# Swapping side chains on a minibinder for ribosomal protein uL13

The target is large ribosomal subunit protein uL13: MAKEADLERTWYVIDAAGQRLGRLASQVAHVLRGKHKPEYTPHIDCGDYVIVINADKVELSGNKLEKKIYYRHSQHPGGLKATPASDMLAKHPEKMIELAVRGMLPRNSLGRRQLKKLKVYAGPDHPHEAQKPQPLVAEGR

The starting minibinder is: EIEILLTPTYNYVLLAVREKGKIKLFRKKKDGEGYQEVPKDDEDYEPIRAVIKYVSPEFFEKEIQ

Modelled complex:
């Protein structure tokens, strides 16, 4: 009987360019959880590794709006607020994908281990050629 | 009372609007015009919500389901 330590892990690579965030994140999370495998069990880390390239070109649905600003409460007509947000999301396209995927994983130690198998890169290159990653075909929609 | 949160990302500005405890999400391209709503049944809704909540969790503390 296979144990978690004996599970074989595959490396996949997916190109984020032109992909909608939600579809990409859902497909990535599916592989990280190991749900694509026949031996999947929900309490064991059966996941594979996923490399995401071209994170700087991921898209949100629709088309057609800095800094983080929020309006908390107004004692005056018109309301007001402006709280500068971290530049993290504006400077690091990898982070939006990482957070989207994180939201689709269990919020426990298992999910944290699964998230560690995600490697996101802003451009087309990654340092994992030795792992011989297989292409992961993004679902079309 | 209406509360508005803007979250800039690499290519988009995300907008969360809270009115009477209910949150609607919008987005636009940084160089684009006008915000487009991301409705709750859109595949991008939960990912965008998770991104905004990570950087501004307090905005969601007053949300009414």
């Amino acid at each position: 009987m296979a144990k978690e330590a004996d599970l074989e892990r595959t490396w996949y690579v997916i190109d984020a360019a032109g992909q909608r965030l939600g579809r990409l994140a859902s497909q990535v999370a599916h592989v990280l959880r190991g749900k694509h495998k026949p031996e999947y069990t929900p309490h064991i880390d059966c996941g594979d590794y996923v490399i995401v390239i071209n994170a700087d070109k991921v898209e949100l649905s629709g088309n057609k709006l800095e800094k983080k600003i929020y309006y908390r409460h107004s004692q005056h007509p018109g309301g007001l607020k402006a709280t500068p947000a971290s530049d993290m999301l504006a400077k690091h396209p990898e982070k939006m994908i990482e957070l989207a995927v994180r939201g689709m994983l269990p919020r426990n130690s298992l999910g944290r281990r699964q998230l560690k198998k995600l490697k996101v890169y802003a451009g087309p290159d990654h340092p994992h050629e030795a792992q011989k990653p297989q292409p992961l075909v993004a679902e079309g929609r | 009372e209406i509360e508005i949160l803007l979250t800039p990302t690499y290519n988009y500005v995300l907008l969360a609007v809270r009115e009477k405890g209910k949150i609607k999400l919008f987005r636009k391209k940084k160089d684009g015009e006008g915000y487009q709503e991301v409705p709750k049944d859109d595949e991008d809704y939960e990912p965008i919500r998770a991104v905004i909540k990570y950087v501004s969790p307090e905005f969601f503390e007053k949300e009414i389901q």

Every structure and binding change here is a computer prediction, not a lab measurement.

## P47N

The binder's Pro47 sits in a helix, against the target's Leu21, Ala100 and Met104. P47N seems to diminish predicted affinity sharply. The mutant has no reliable placement on the target, probably because a polar amide suits this greasy patch poorly.

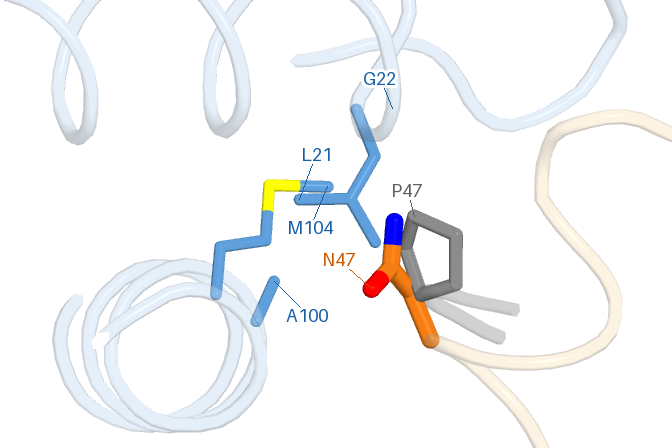
P47N, with the old side chain in gray, the new one in orange, and target residues Leu21, Ala100 and Met104 in blue. The close-ups each come from a single predicted structure, whose polar contacts are dashed; the text goes by what most predictions agree on, which may be fewer bonds.

## V13L

Val13, on the binder's second strand, makes no lasting contact with the target. The V13L variant is predicted to bind about as strongly, so the incumbent stays. Leucine finds no steady partner either, which may explain why the extra carbon matters little.

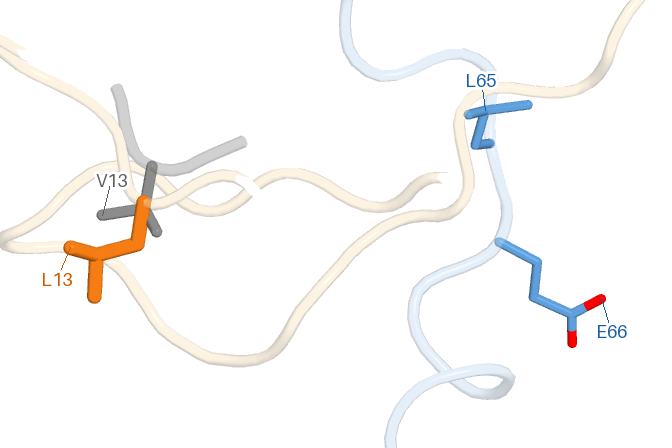
V13L, with target residues Leu65 and Glu66.

## P47W

This swap puts tryptophan where the binder's Pro47 meets the target's Leu21, Ala100 and Met104. The result is a large predicted affinity loss, with no convincing docked arrangement. Since asparagine also fares badly, the patch appears to want something both nonpolar and compact.

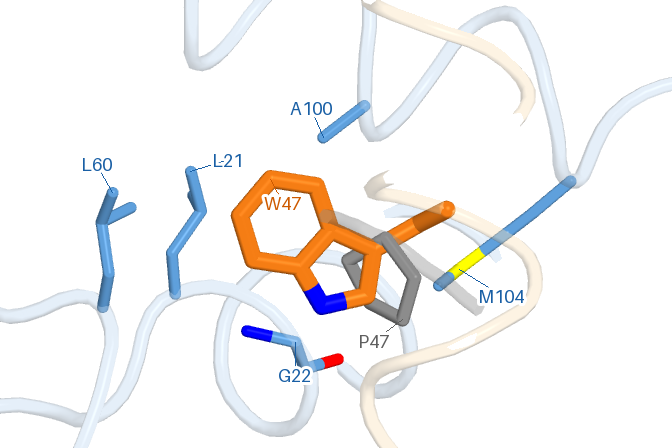
P47W, with target residues Leu21, Leu60, Ala100 and Met104.

## Y35F

Tyr35 lies in a binder loop, with no consistent target contact. For Y35F, predicted affinity rises, and the mutant becomes the incumbent. Phe35 grazes the target's Lys67 and Ile69, while the binder's Glu43 settles against target Arg23. Losing the hydroxyl may suit the nonpolar Ile69, though such light contact hardly explains the gain.

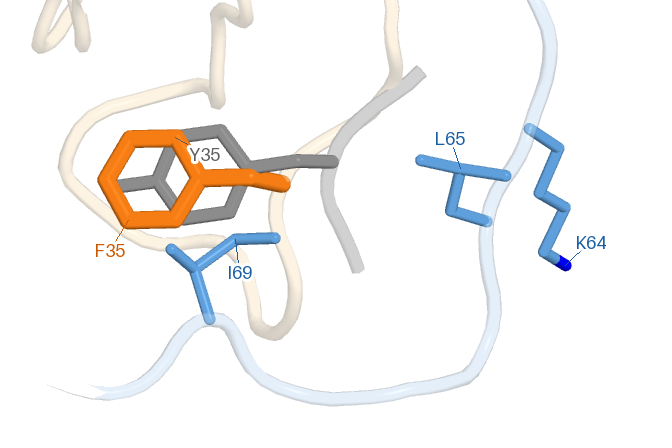
Y35F, with target residues Lys64, Leu65 and Ile69.

## E43N

The binder's loop residue Glu43 rests against the target's Arg23 and forms a salt bridge with it. E43N seems to enhance modelled affinity, and it is carried forward.

Asn43 now lies against target Gly22. Elsewhere, binder Leu6 gains a backbone hydrogen bond with target Gly79, binder Pro8 meets target Leu80, and binder Tyr12 hydrogen-bonds to target Glu59. Binder Asp42 loses its hydrogen bond to target Ser61, and binder Val55 leaves target Leu89. The shorter, neutral side chain may let the binder reseat in a way that outweighs the lost salt bridge.

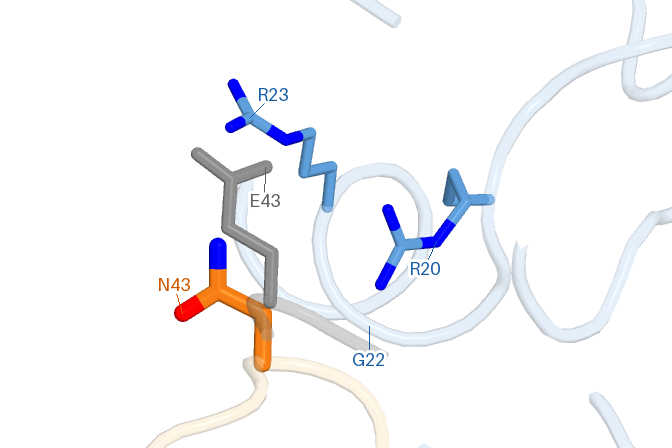
E43N, with target residues Arg20, Gly22 and Arg23.

## Y54W

Tyr54, on the binder's helix, leans on the target's Ala85, Lys95 and Leu99. The Y54W variant is expected to bind much less strongly. No dependable complex emerges, suggesting that the wider indole ring does not fit against these helical residues.

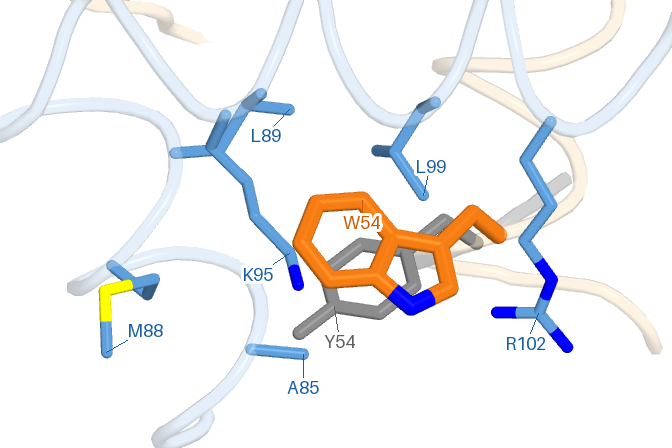
Y54W laid onto the incumbent's pose, with target residues Ala85, Lys95 and Leu99.

## F35E

In the incumbent, the binder's Phe35 now touches target Tyr71 and shares a backbone hydrogen bond with target Ile69. F35E brings a steep predicted affinity loss and leaves the binder's position uncertain. Glutamate could make the same backbone bond, so the missing ring or added charge is the likelier cause.

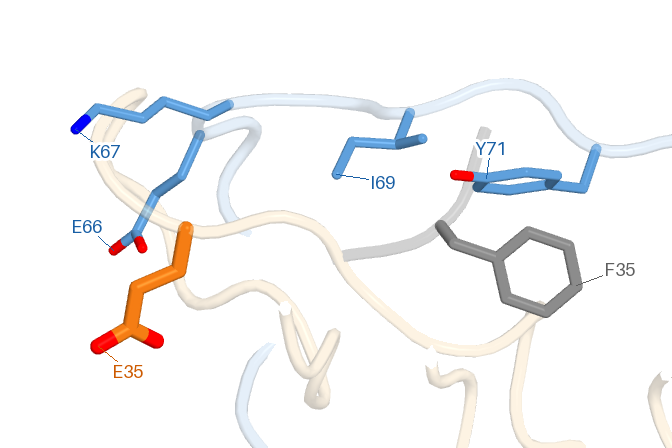
F35E laid onto the incumbent's pose, with target residues Ile69 and Tyr71.

## L5Q

Leu5, on the binder's first strand, lies against the target's Lys81. For L5Q, computed affinity falls far below the incumbent's. Gln5 holds no steady contact, the binder shifts, and the links to target Gly79, Leu80 and Glu59 that came with E43N disappear. Leucine may steady this strand by touching the lysine's hydrocarbon stem.

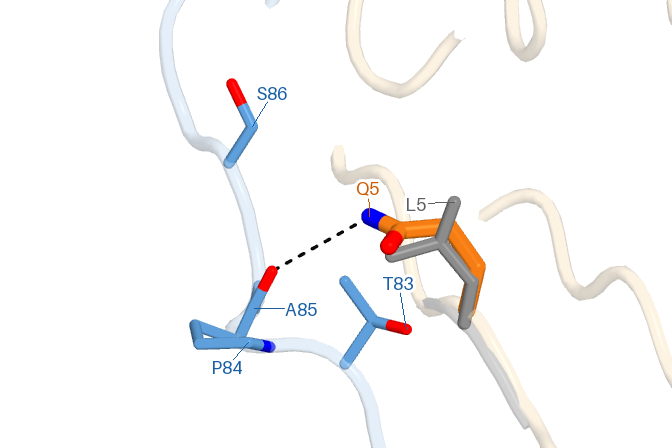
L5Q, with the old binder laid onto the new pose beside target residues Thr83, Pro84, Ala85 and Ser86.

## Y12M

From the binder's second strand, Tyr12 presses on the target's Glu59 and Leu60, hydrogen-bonding to the former and to the latter's backbone. Y12M seems to cut predicted affinity severely. The mutant cannot be placed with confidence, plausibly because methionine offers neither the flat ring nor the hydroxyl.

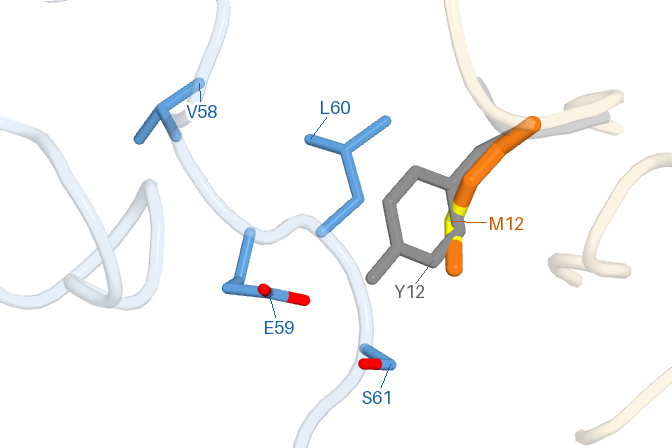
Y12M, with target residues Glu59 and Leu60.

## F26L

Phe26, on the binder's third strand, contacts the target's Ile69. The F26L variant is predicted to bind far more weakly, and its docking is unresolved. Leucine is still hydrophobic, so the ring's reach or its role in the binder's own fold may be what counts.

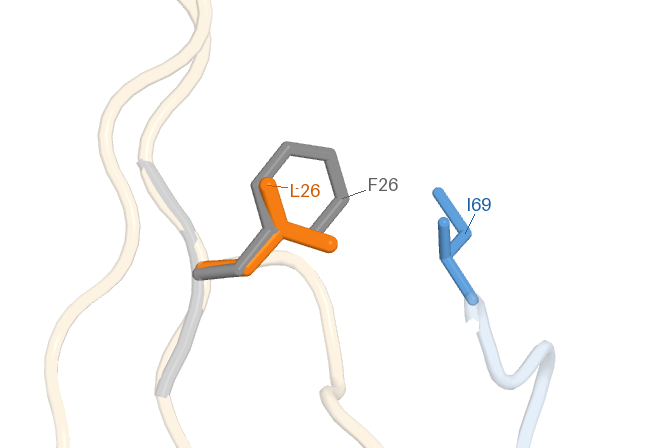
F26L laid onto the incumbent's pose, with target residue Ile69.

## I4E

Ile4, on the binder's first strand, touches Tyr71 and His76 in a target loop. I4E yields a predicted affinity gain and becomes the incumbent. Glu4 sits against target His73 and His76, although binder Tyr12 loses its hydrogen bond to target Glu59 and binder Phe26 parts from target Ile69. A carboxylate plausibly suits the polar histidines, but no salt bridge or hydrogen bond to them appears.

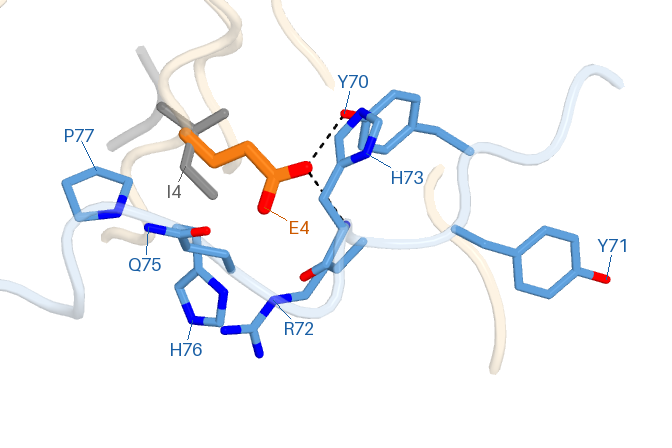
I4E, with target residues Tyr71, His73 and His76.

## E46R

Glu46 is on the binder's helix and has no regular target partner. For E46R, predicted affinity drops steeply. Arg46 touches target Gly18 and hydrogen-bonds to its backbone, but the binder docks differently. Reversing the charge may favor a poorer overall arrangement despite the new bond.

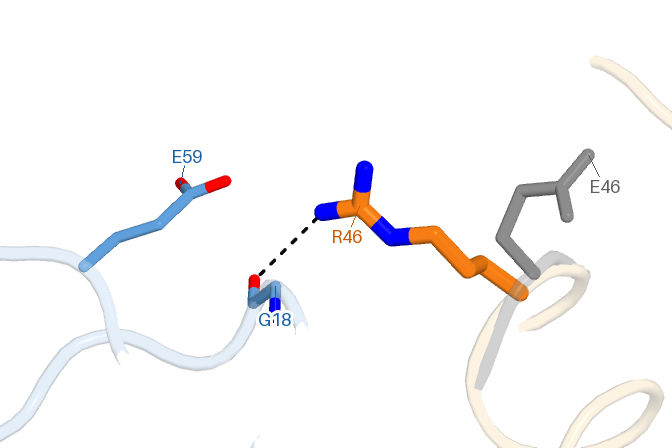
E46R, with the old binder laid onto the new pose beside target residues Gly18 and Glu59.

## V38W

The binder's Val38 sits in a loop without any persistent target contact. V38W seems to diminish computed affinity greatly, leaving no clear binding mode. Contacts don't explain this, though the bulky ring might distort the loop.

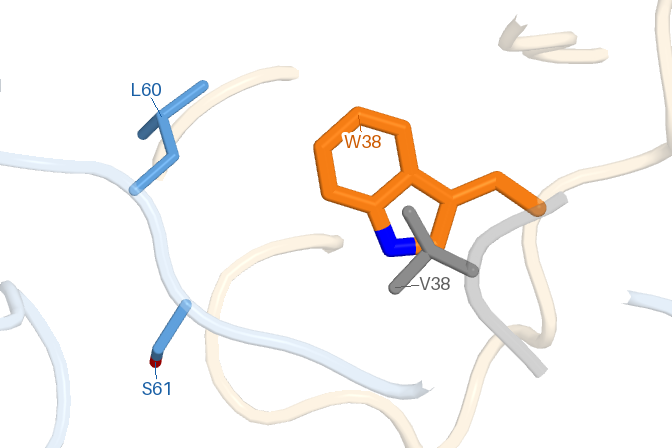
V38W, with target residues Leu60 and Ser61.

## G34M

Gly34, in a binder loop, just brushes the target's Tyr70. The G34M variant is expected to bind much less tightly, and it finds no trustworthy fit. The loop may need glycine's unusual backbone freedom, or may lack room for a side chain.

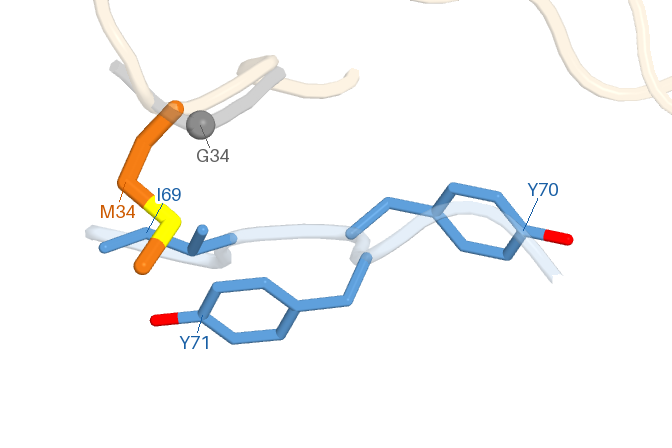
G34M laid onto the incumbent's pose, with target residues Ile69, Tyr70 and Tyr71.

## Y10W

The binder's loop residue Tyr10 nestles among target Asp56, Lys91, His92 and Pro93, with a backbone hydrogen bond to target Leu89. Y10W gives a large predicted affinity loss and no well-defined complex. This niche is probably too snug for tryptophan.

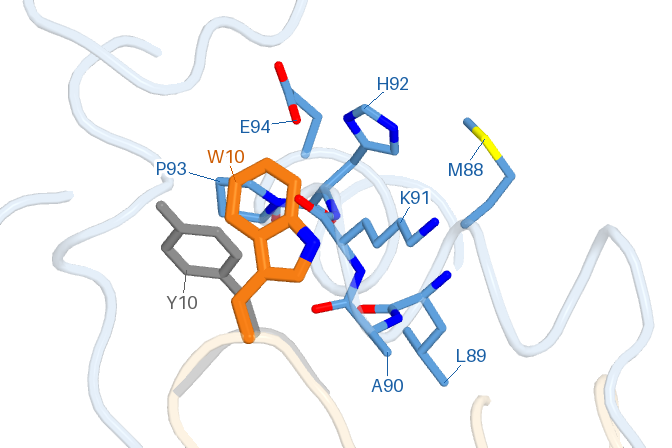
Y10W laid onto the incumbent's pose, with target residues Leu89, Lys91, His92 and Pro93.

## D42E

Asp42, in a binder loop, now only skims the target's Ser61. For D42E, modelled affinity falls a long way, and the binder's placement becomes unreliable. So faint a contact doesn't account for this. With the charge unchanged, the loop's shape may depend on the shorter side chain.

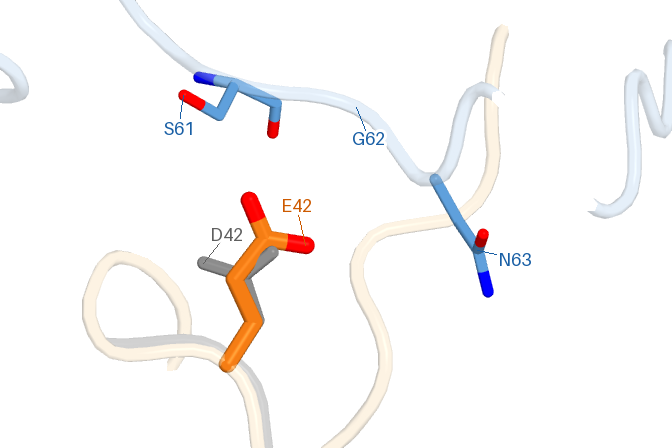
D42E laid onto the incumbent's pose, with target residues Ser61, Gly62 and Asn63.

## D44V

Asp44, on the binder's helix, hydrogen-bonds to the backbone of the target's Gly22 and Ser61. D44V seems to weaken predicted affinity drastically, with no credible docking. Valine's side chain cannot accept hydrogen bonds, so an anchor is probably lost.

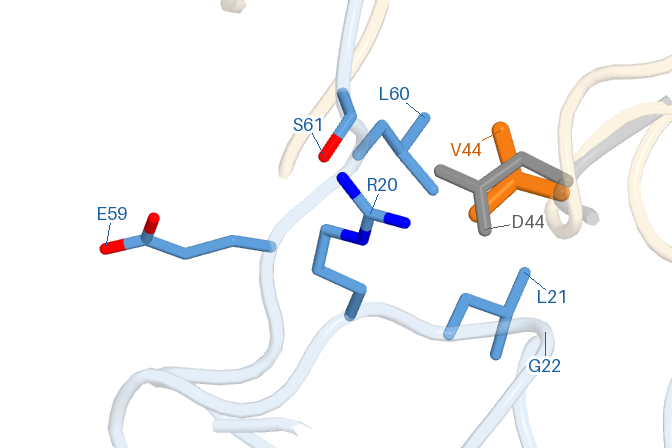
D44V laid onto the incumbent's pose, with target residues Gly22 and Ser61.

## I2T

Ile2, near the binder's N-terminus, has no stable contact with the target. The I2T variant is predicted to bind far less strongly, and where it sits is unclear. The interface contacts offer no explanation.

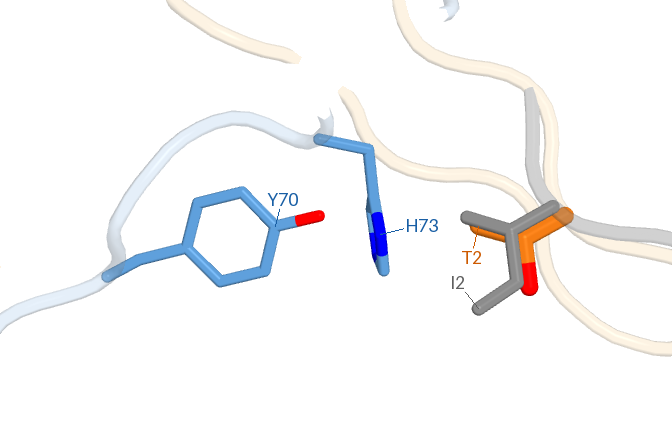
I2T laid onto the incumbent's pose, with target residues Tyr70 and His73.

## Y35F, E43N and I4E together

The best design carries these three swaps. It has a confidently modelled interface and is predicted to bind far better than the start.

Its sequence is: EIEELLTPTYNYVLLAVREKGKIKLFRKKKDGEGFQEVPKDDNDYEPIRAVIKYVSPEFFEKEIQ

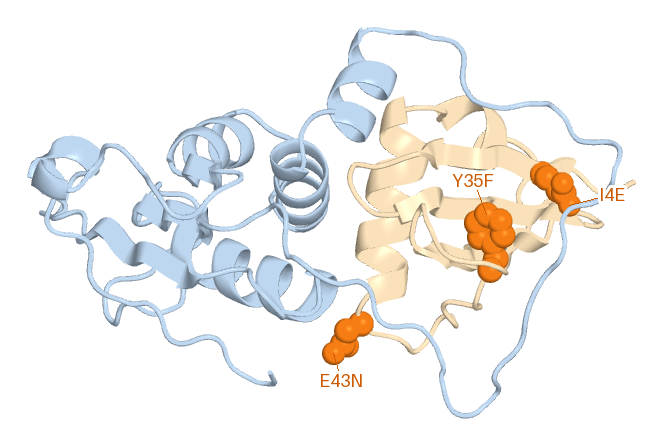
The final complex, with the target in pale blue, the binder in pale orange, and the side chains changed by I4E, Y35F and E43N as orange spheres.

## What uL13 wants from a binder

The predictions favor a binder helix with a closely fitted nonpolar face. Compact Pro47 meets target Leu21, Ala100 and Met104, and the binder's Tyr54 meets target Ala85, Leu99 and Arg102. The binder's Ile48 and Val51, never swapped, add contact with target Leu60, Leu89, Met96 and Leu99.

Around that face, the binder does best with tyrosines at positions 10 and 12, and with Asp44 to accept hydrogen bonds from the target's backbone. The favored refinements are a plain aromatic ring at 35, a short neutral amide at 43, and glutamate at 4 beside the target's histidines.

The predictions argue against tryptophan at binder positions 10, 38, 47 and 54, against the polar replacements tried at 2, 5, 35 and 47, and against arginine at 46. They also favor keeping the binder's Phe26, Gly34 and Asp42, since even residues with little target contact can be costly to change.